# A minibinder against a Streptomyces anti-sigma factor antagonist

The surface this binder covers is a mostly helical patch on an anti-sigma factor antagonist from Streptomyces, where hydrophobic side chains mix with polar and charged ones. The binder is a 73-residue miniprotein that meets it with helices 2 and 3. All structures and outcomes here are computed predictions, untested by experiment.

Target sequence: MDVTAGRGRCGVGVEAGEVTWVRVRGEMDPVGARTLRRALLEALERPGTREVAVDLRELVFCDSAGLNALLVARLVAVAGGRVLRLVAPGRQVTRLLEITGADCVFTVGDR

Starting binder: QKKKLKKLKKELKEAIKEKDPDALEILFLKSLVILQPYLSPEAYIFFSEVLDEMGPEEQAKAILKVIEEIEKQ

In silico complex, binder last:
């Protein structure tokens, strides 16, 4: 228990471009979900970005707050005429998308 | 589309009655998906922020009220 600050937290990284990559890692918690939501909305607002790709490969657990951040981002993307794409969700995240029916509303791929 | 909404409403009422926390959690997540086409982005964002501050039973009751408002259209 000596080093818990780096454990259980969610990391969010952004690589801006014509395709802006938002990379999510670790285990989602309320702080991580707010960070993810802000990062997604800022990416979708960015003038040079036509697509936001959300790399979920290293996200091992997503909760309801994390799913909501993705759903909000999808609505904003559609309203702004931009593409939002989910990439490489792991086992738990894929199950969450399927159970909720969200797999039917997101574009999901391996790359 | 209205069929999914009526089914969701029925499931929410049952989960509230039985006080089933696992069912309430799954139904909350399903509601976030099913309700998207019925709400403007601004309304959806506001509603989701309000729900985040509620417990599971309160979330379910709030969602039921929104469904009932949608059905009045």
């Amino acid at each position: 228990m000596d080093v818990t600050a780096g454990r259980g937290r969610c990391g969010v990284g952004v690589e801006a471009g014509e395709v802006t990559w938002v990379r999510v890692r670790g285990e989602m918690d309320p702080v991580g979900a707010r960070t993810l939501r802000r990062a997604l909305l800022e990416a979708l607002e960015r003038p040079g970005t036509r697509e936001v790709a959300v790399d979920l490969r290293e996200l091992v657990f997503c909760d309801s707050a994390g799913l909501n951040a993705l759903l909000v981002a999808r609505l904003v993307a559609v309203a702004g005429g931009r593409v939002l794409r989910l990439v490489a969700p792991g086992r738990q995240v894929t199950r969450l998308l399927e159970i909720t029916g969200a797999d039917c509303v997101f574009t999901v791929g391996d790359r | 589309q209205k069929k999914k909404l009526k089914k969701l409403k029925k499931e929410l009422k049952e989960a509230i009655k039985e006080k089933d926390p696992d069912a309430l959690e799954i139904l909350f997540l399903k509601s976030l998906v099913i309700l998207q086409p019925y709400l403007s982005p601004e309304a959806y964002i506001f509603f989701s922020e309000v729900l985040d501050e509620m417990g599971p039973e309160e979330q379910a009751k709030a969602i039921l009220k929104v469904i009932e408002e949608i059905e009045k259209q």

At the start, helix 2 lies across the target's S64, L67, N68, L71, I99 and T100, while helix 3 reaches R37, N68, L71, V72 and L75. Each candidate mutates the parent sequence, meaning the best binder so far, and is compared with it.

## Around the target's S64 and N68

What happens with L32Q in helix 2 and I45W in helix 3?

Result: The pair is predicted to weaken binding. In the parent, L32 rests against the target's N68 and I45 against V72, but the candidate cannot be placed reliably. Added polarity at 32 or added bulk at 45 could be responsible.

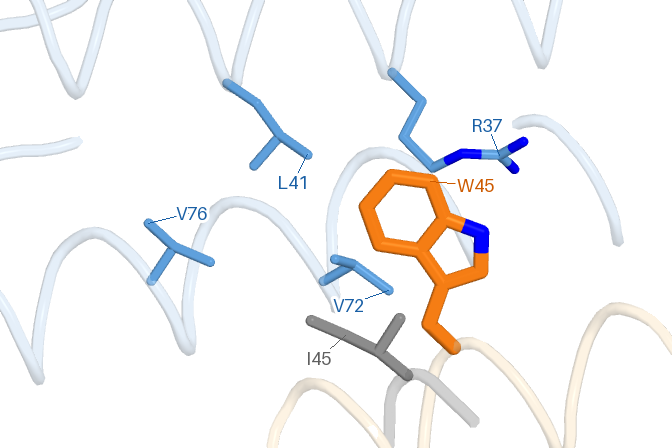
I45W near the target's R37, L41, V72 and V76, with the old side chain gray, the new one orange and target residues blue. These views use one predicted model apiece and draw its polar contacts as dashes; the discussion ignores those that don't recur across predictions.

How does F28Y, in helix 2, affect the complex?

Result: Predicted affinity increases. Tyrosine lies against the target's S64 as phenylalanine did, and the binder's V33 gains contact with V105. A ring with a hydroxyl may suit this polar neighborhood, although no new hydrogen bond appears. F28Y enters the parent sequence.

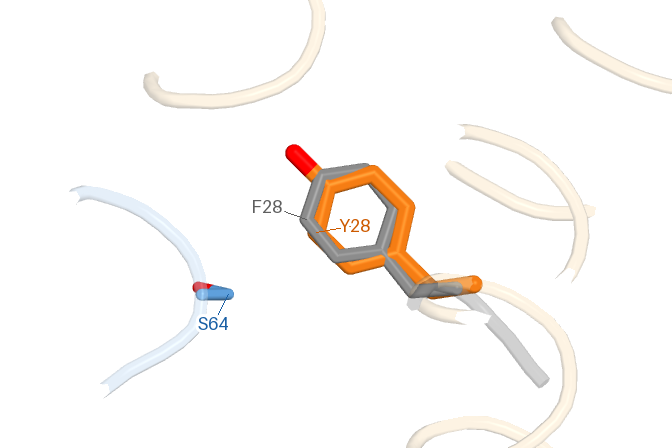
F28Y beside the target's S64.

What does L32F do on its own?

Result: The predicted effect is negative. In the current parent, L32 only grazes the target's S64, N68 and L71, yet with phenylalanine the binding arrangement becomes uncertain. The space between the proteins may be too tight for a rigid ring.

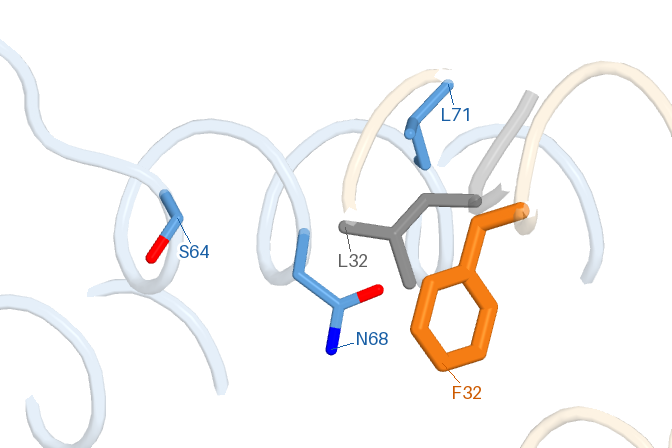
L32F with the target's S64, N68 and L71.

How does the binder fare with L32I and I45A?

Result: This candidate is expected to reduce affinity, and its position on the target is unresolved. Isoleucine matches leucine in size but branches closer to the backbone, while alanine removes most of the side chain that touched the target's V72. Either change could spoil the fit.

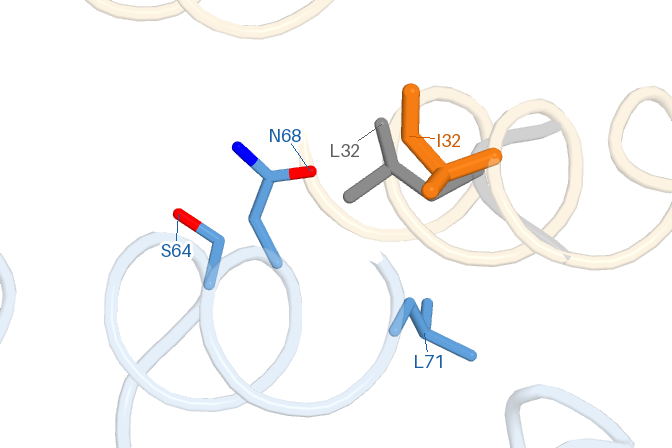
L32I with the target's S64, N68 and L71.

What follows from combining L29H, K30L, L32T and S48H?

Result: The combination is predicted to destabilize the complex severely. In the parent, L29 touches the target's S64 and T100, K30 touches T100, L32 sits loosely near N68, and S48 hydrogen-bonds to N68. The candidate has no dependable docked structure, and so many simultaneous changes leave the cause open.

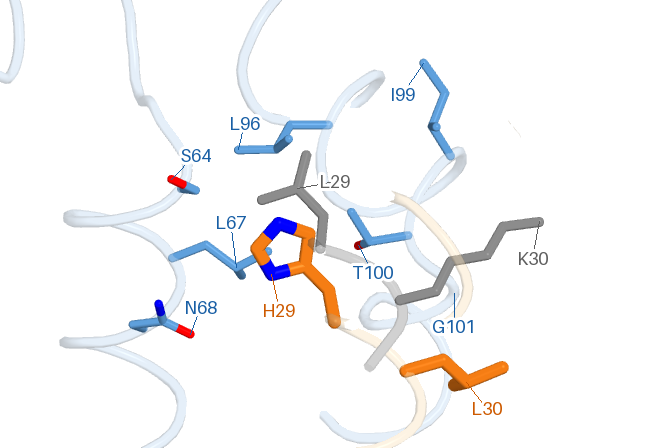
L29H and K30L among the target's S64, L67, N68, L96, I99, T100 and G101.

What about Y28E together with L32V?

Result: Predicted affinity decreases sharply, and no trustworthy placement emerges. A negative charge replaces the ring that covered the target's S64, and a shorter, branched side chain replaces the leucine near N68. Both plausibly remove packing, but their effects cannot be separated. The parent still differs from the start only by F28Y.

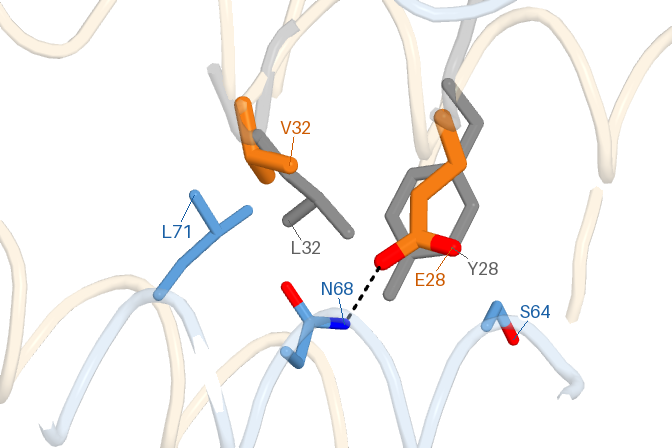
L32V and Y28E near the target's S64, N68 and L71.

## The target's R37, N68 and hydrophobic neighbors

What is the effect of S48T and E49D, both in helix 3?

Result: Together they are predicted to strengthen binding. Threonine keeps serine's hydrogen bond to the target's N68 and, with its extra methyl group, also nestles against that residue. Aspartate preserves the salt bridge to R37 with a shorter side chain.

Elsewhere, the binder's L29 reaches the target's L96, while K30 loosens from T100 and V33 from V105. The gain may reflect a slightly reseated binder and cannot be assigned to one mutation. Both are carried forward.

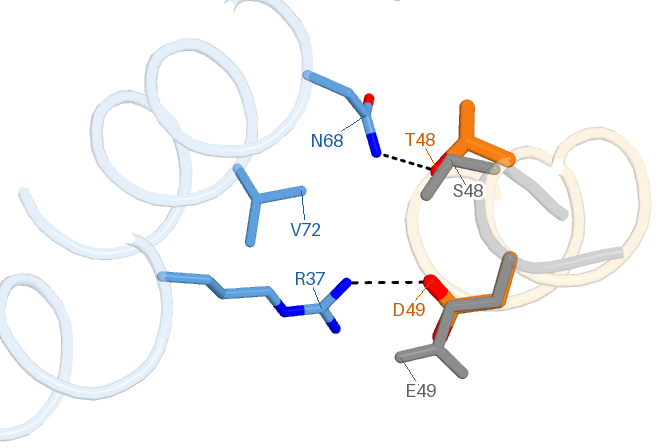
S48T and E49D with the target's R37, N68 and V72.

How does the complex respond to Y44M in helix 3?

Result: The mutation is predicted to weaken binding. Tyrosine hydrogen-bonds to the target's N68 and leans on L75, whereas methionine settles against L71 and V72. New contacts from the binder's P41 to V76 and from I45 to the target's R37 apparently fail to compensate. This site seems to suit a side chain offering both a nonpolar face and a hydroxyl.

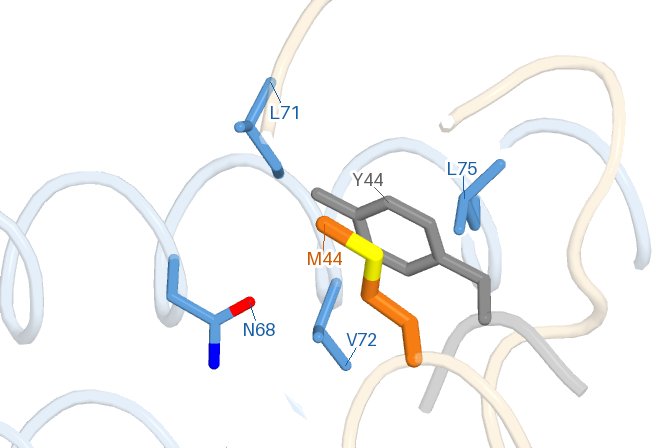
Y44M with the target's N68, L71, V72 and L75.

What do V33F and D49S do as a pair?

Result: The predicted effect is strongly negative. The parent's V33 fits among the target's L71, T100 and A102, and D49 pairs with R37. The candidate's binding mode is unclear. Phenylalanine may overfill the valine's site, and serine cannot form a salt bridge, so each is a suspect.

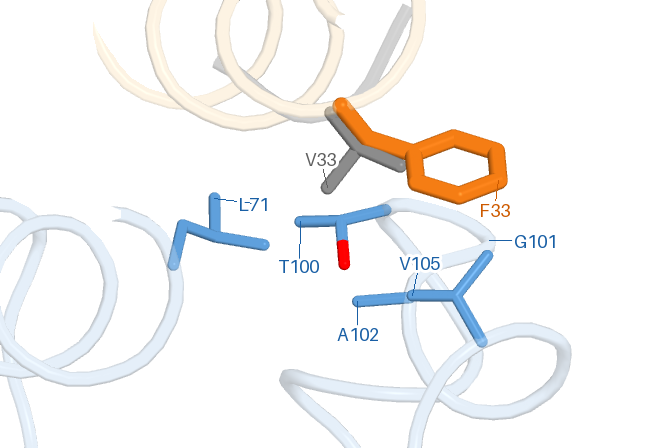
V33F among the target's L71, T100, G101, A102 and V105.

What happens when the only mutation is D49Y?

Result: It is expected to reduce affinity greatly. The salt bridge to the target's R37 disappears, and tyrosine finds no lasting partner. The binder's Y44 also loses its hydrogen bond to N68. This suggests that an acid at 49 helps hold helix 3 in register.

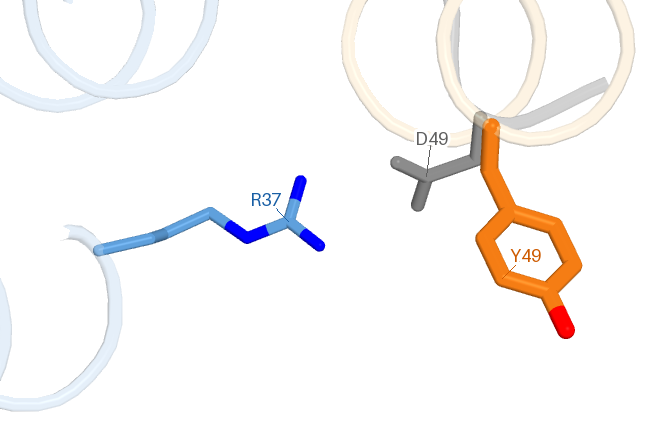
D49Y beside the target's R37.

How do T48F and D49E compare with the parent?

Result: They are predicted to destabilize the complex. Glutamate maintains the salt bridge to the target's R37, but phenylalanine only brushes N68 and cannot replace threonine's hydrogen bond. The bond from Y44 to N68 goes too, although L32 gains contact with L67. Since earlier parents carried E49, T48F is the likelier cause, though it is not tested alone. The parent keeps T48 and D49.

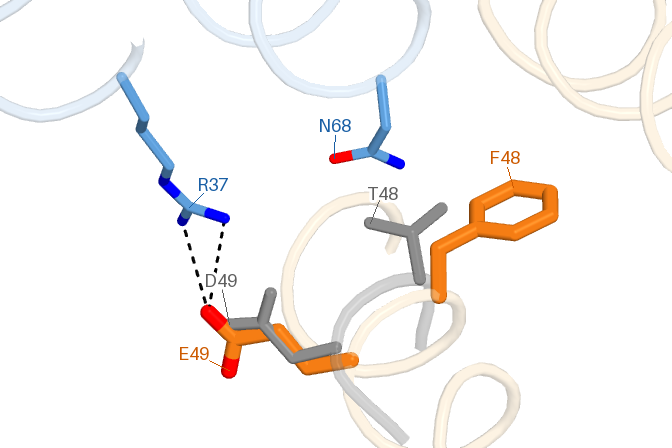
D49E and T48F with the target's R37 and N68.

## Helix 2, from the target's S64 to T100

What does K30A do?

Result: Predicted affinity falls steeply. Lysine touches the target's I99 and T100 only lightly, and alanine retains a faint contact with T100. So small a difference in contacts does not explain the size of the loss.

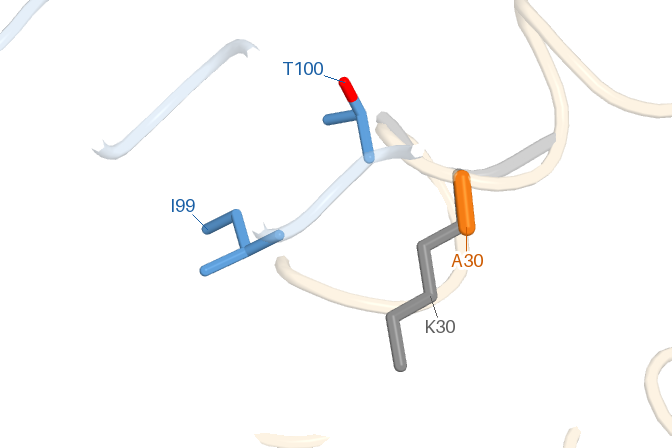
K30A near the target's I99 and T100.

What is the outcome of Y28I?

Result: The predicted effect is negative. Tyrosine lies on the target's S64, but isoleucine makes no consistent contact, even as the binder's K30 moves back against T100. Hydrophobicity alone seems insufficient here, perhaps because isoleucine lacks the reach and flat face of a ring.

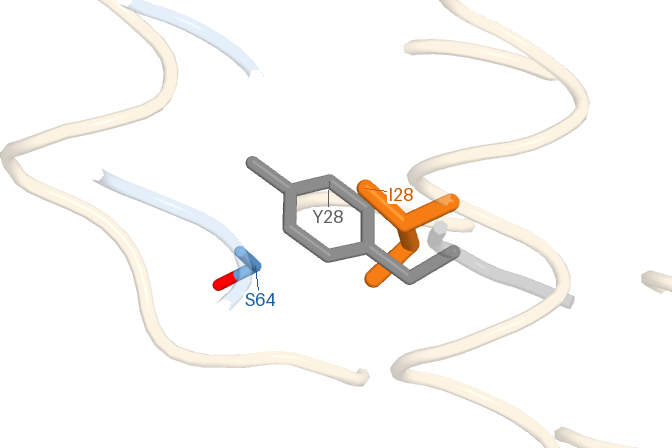
Y28I beside the target's S64.

And what of Y28R at the same position?

Result: Arginine is predicted to weaken binding substantially. It trades the ring's packing on the target's S64 for a hydrogen bond. Helix 2 contacts also shift: L29 exchanges L96 for L67, and V33 leaves T100 while K30 meets it. A flexible, charged side chain may seat this helix less well than an aromatic one, despite the new bond.

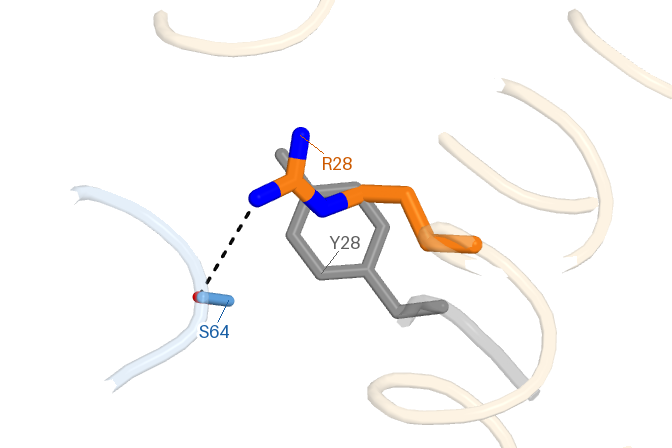
Y28R beside the target's S64.

How does K30Q affect the binder?

Result: Predicted affinity is essentially unchanged, so the parent retains K30. Glutamine replaces lysine's glancing contacts with a hydrogen bond to the backbone of the target's I99. Taken with K30A, this suggests that a long polar side chain matters more here than a positive charge.

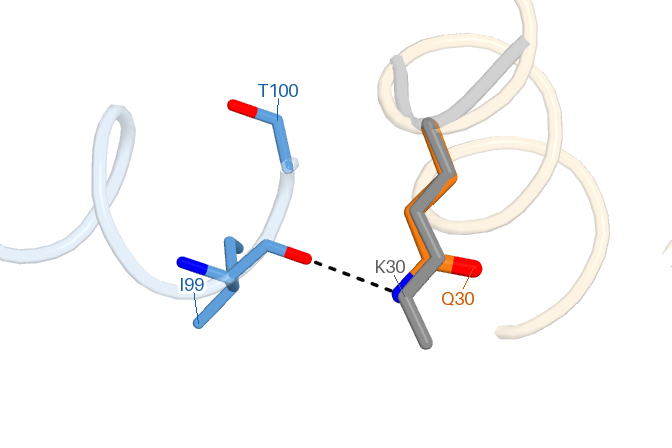
K30Q near the target's I99 and T100.

What comes of L29M?

Result: It is predicted to strengthen binding greatly. Methionine keeps leucine's contacts with the target's S64 and L96 and adds L67. Its longer, unbranched side chain can probably bend to fill the space between these two target leucines while staying hydrophobic. L29M joins the parent sequence.

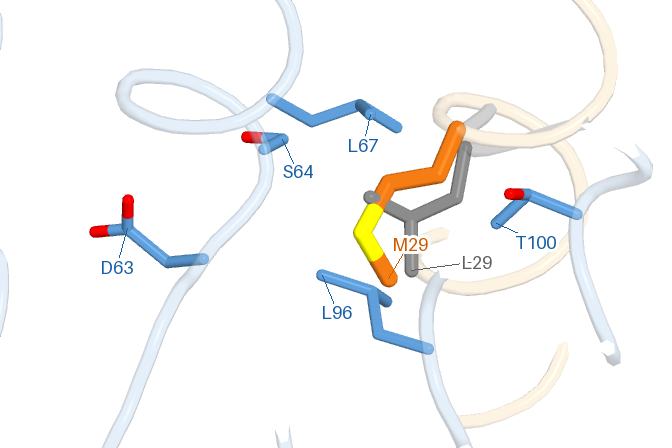
L29M among the target's D63, S64, L67, L96 and T100.

What does S31A, also in helix 2, change?

Result: The predicted effect is neutral, and the mutation is not adopted. Neither serine nor alanine holds a contact with the target. Alanine generally favors helices, but that brings no evident benefit here.

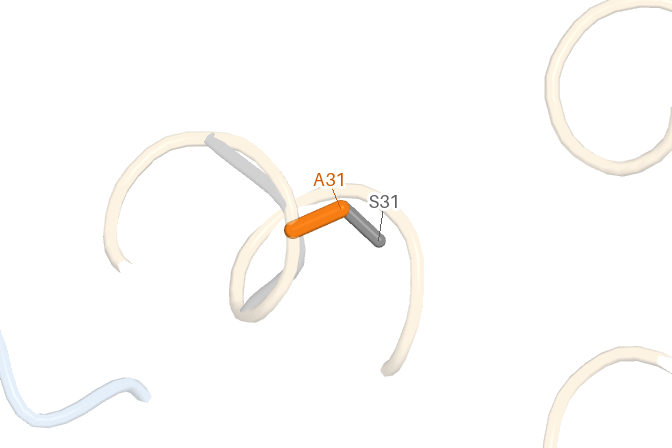
S31A, with no target residue close enough to be drawn.

How does the candidate with M29I and D49W fare?

Result: A large drop in affinity is expected, and the binder has no reliable placement. Branched isoleucine replaces the methionine that reached the target's S64, L67 and L96, while tryptophan removes the charge that paired with R37. The loss is consistent with L29M and D49Y, though the share of each mutation is unknown.

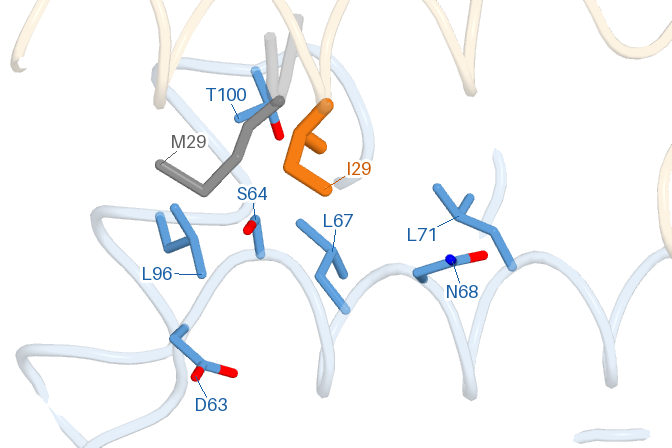
M29I among the target's D63, S64, L67, N68, L71, L96 and T100.

## Around the target's L75 and V105

What happens when S31A is combined with Q36S, P37Q and Y38N in helix 2?

Result: The set is predicted to stabilize the complex. The binder's Q36 lay against the target's L71 and L75 and hydrogen-bonded to R74 and the L71 backbone, while serine merely skims the two leucines. The binder's new Q37 reaches V105, where proline made no sustained contact. Positions 31 and 38 stay clear of the target before and after.

In helix 3, P41 now meets the target's L75 and Y44 gains L71 and V72, while T48 loses its hydrogen bond to N68. Shortening residue 36 and removing a proline may let both helices settle differently. S31A was neutral alone, but none of the other mutations is isolated. All four are kept.

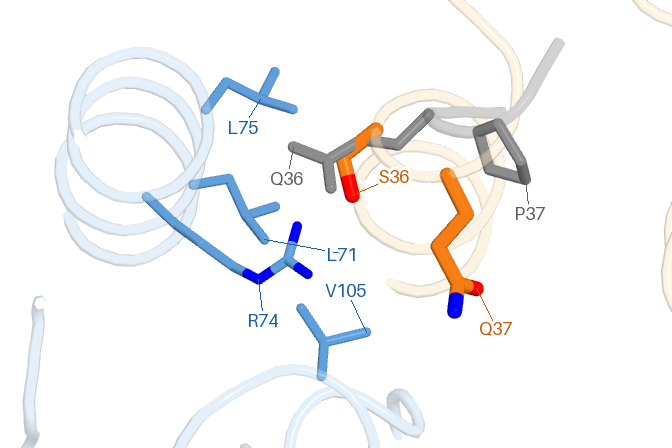
Q36S and P37Q with the target's L71, R74, L75 and V105.

## What this target wants from a binder

The best design overall carries F28Y, L29M, S31A, Q36S, P37Q, Y38N, S48T and E49D. Its interface is modelled with confidence, and its predicted affinity is far higher than that of the starting binder.

Final binder: QKKKLKKLKKELKEAIKEKDPDALEILYMKALVILSQNLSPEAYIFFTDVLDEMGPEEQAKAILKVIEEIEKQ

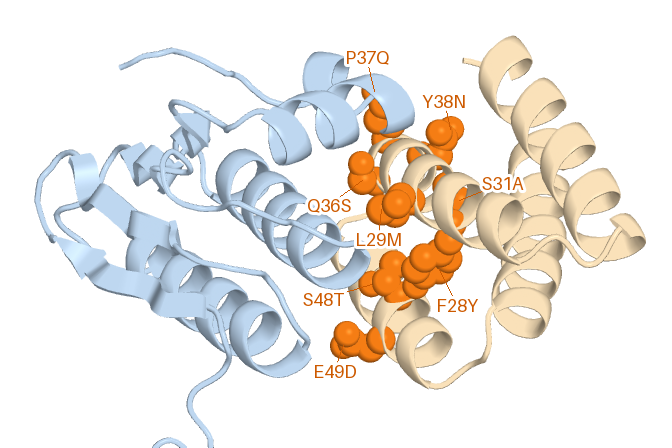
The final complex, with the target pale blue, the binder pale orange and side chains that differ from the start shown as orange spheres.

On helix 2, the predictions favor an aromatic ring at 28, preferably tyrosine, over the target's S64, and methionine at 29 reaching L67 and L96. Position 30 suits a long polar side chain, either lysine or glutamine. Leucine at 32 and valine at 33 are worth retaining, although only position 32 was tested alone. S36 and Q37 are supported only as part of a combined change.

On helix 3, the predictions favor tyrosine at 44, which hydrogen-bonds to the target's N68 and covers L71, V72 and L75, with P41 and I45 extending the nonpolar contact. They also favor a small hydroxyl-bearing residue at 48 and an acid at 49 facing the target's R37, with threonine and aspartate the best pair tried.

The predictions disfavor isoleucine or arginine at 28, alanine at 30, phenylalanine at 32, methionine at 44 and loss of the acid at 49. Large rings at 33, 45 and 48 also warrant caution, though they appear only in combined mutations. Across this surface, a close fit and the salt bridge appear to matter more than extra bulk or simply adding hydrogen bonds.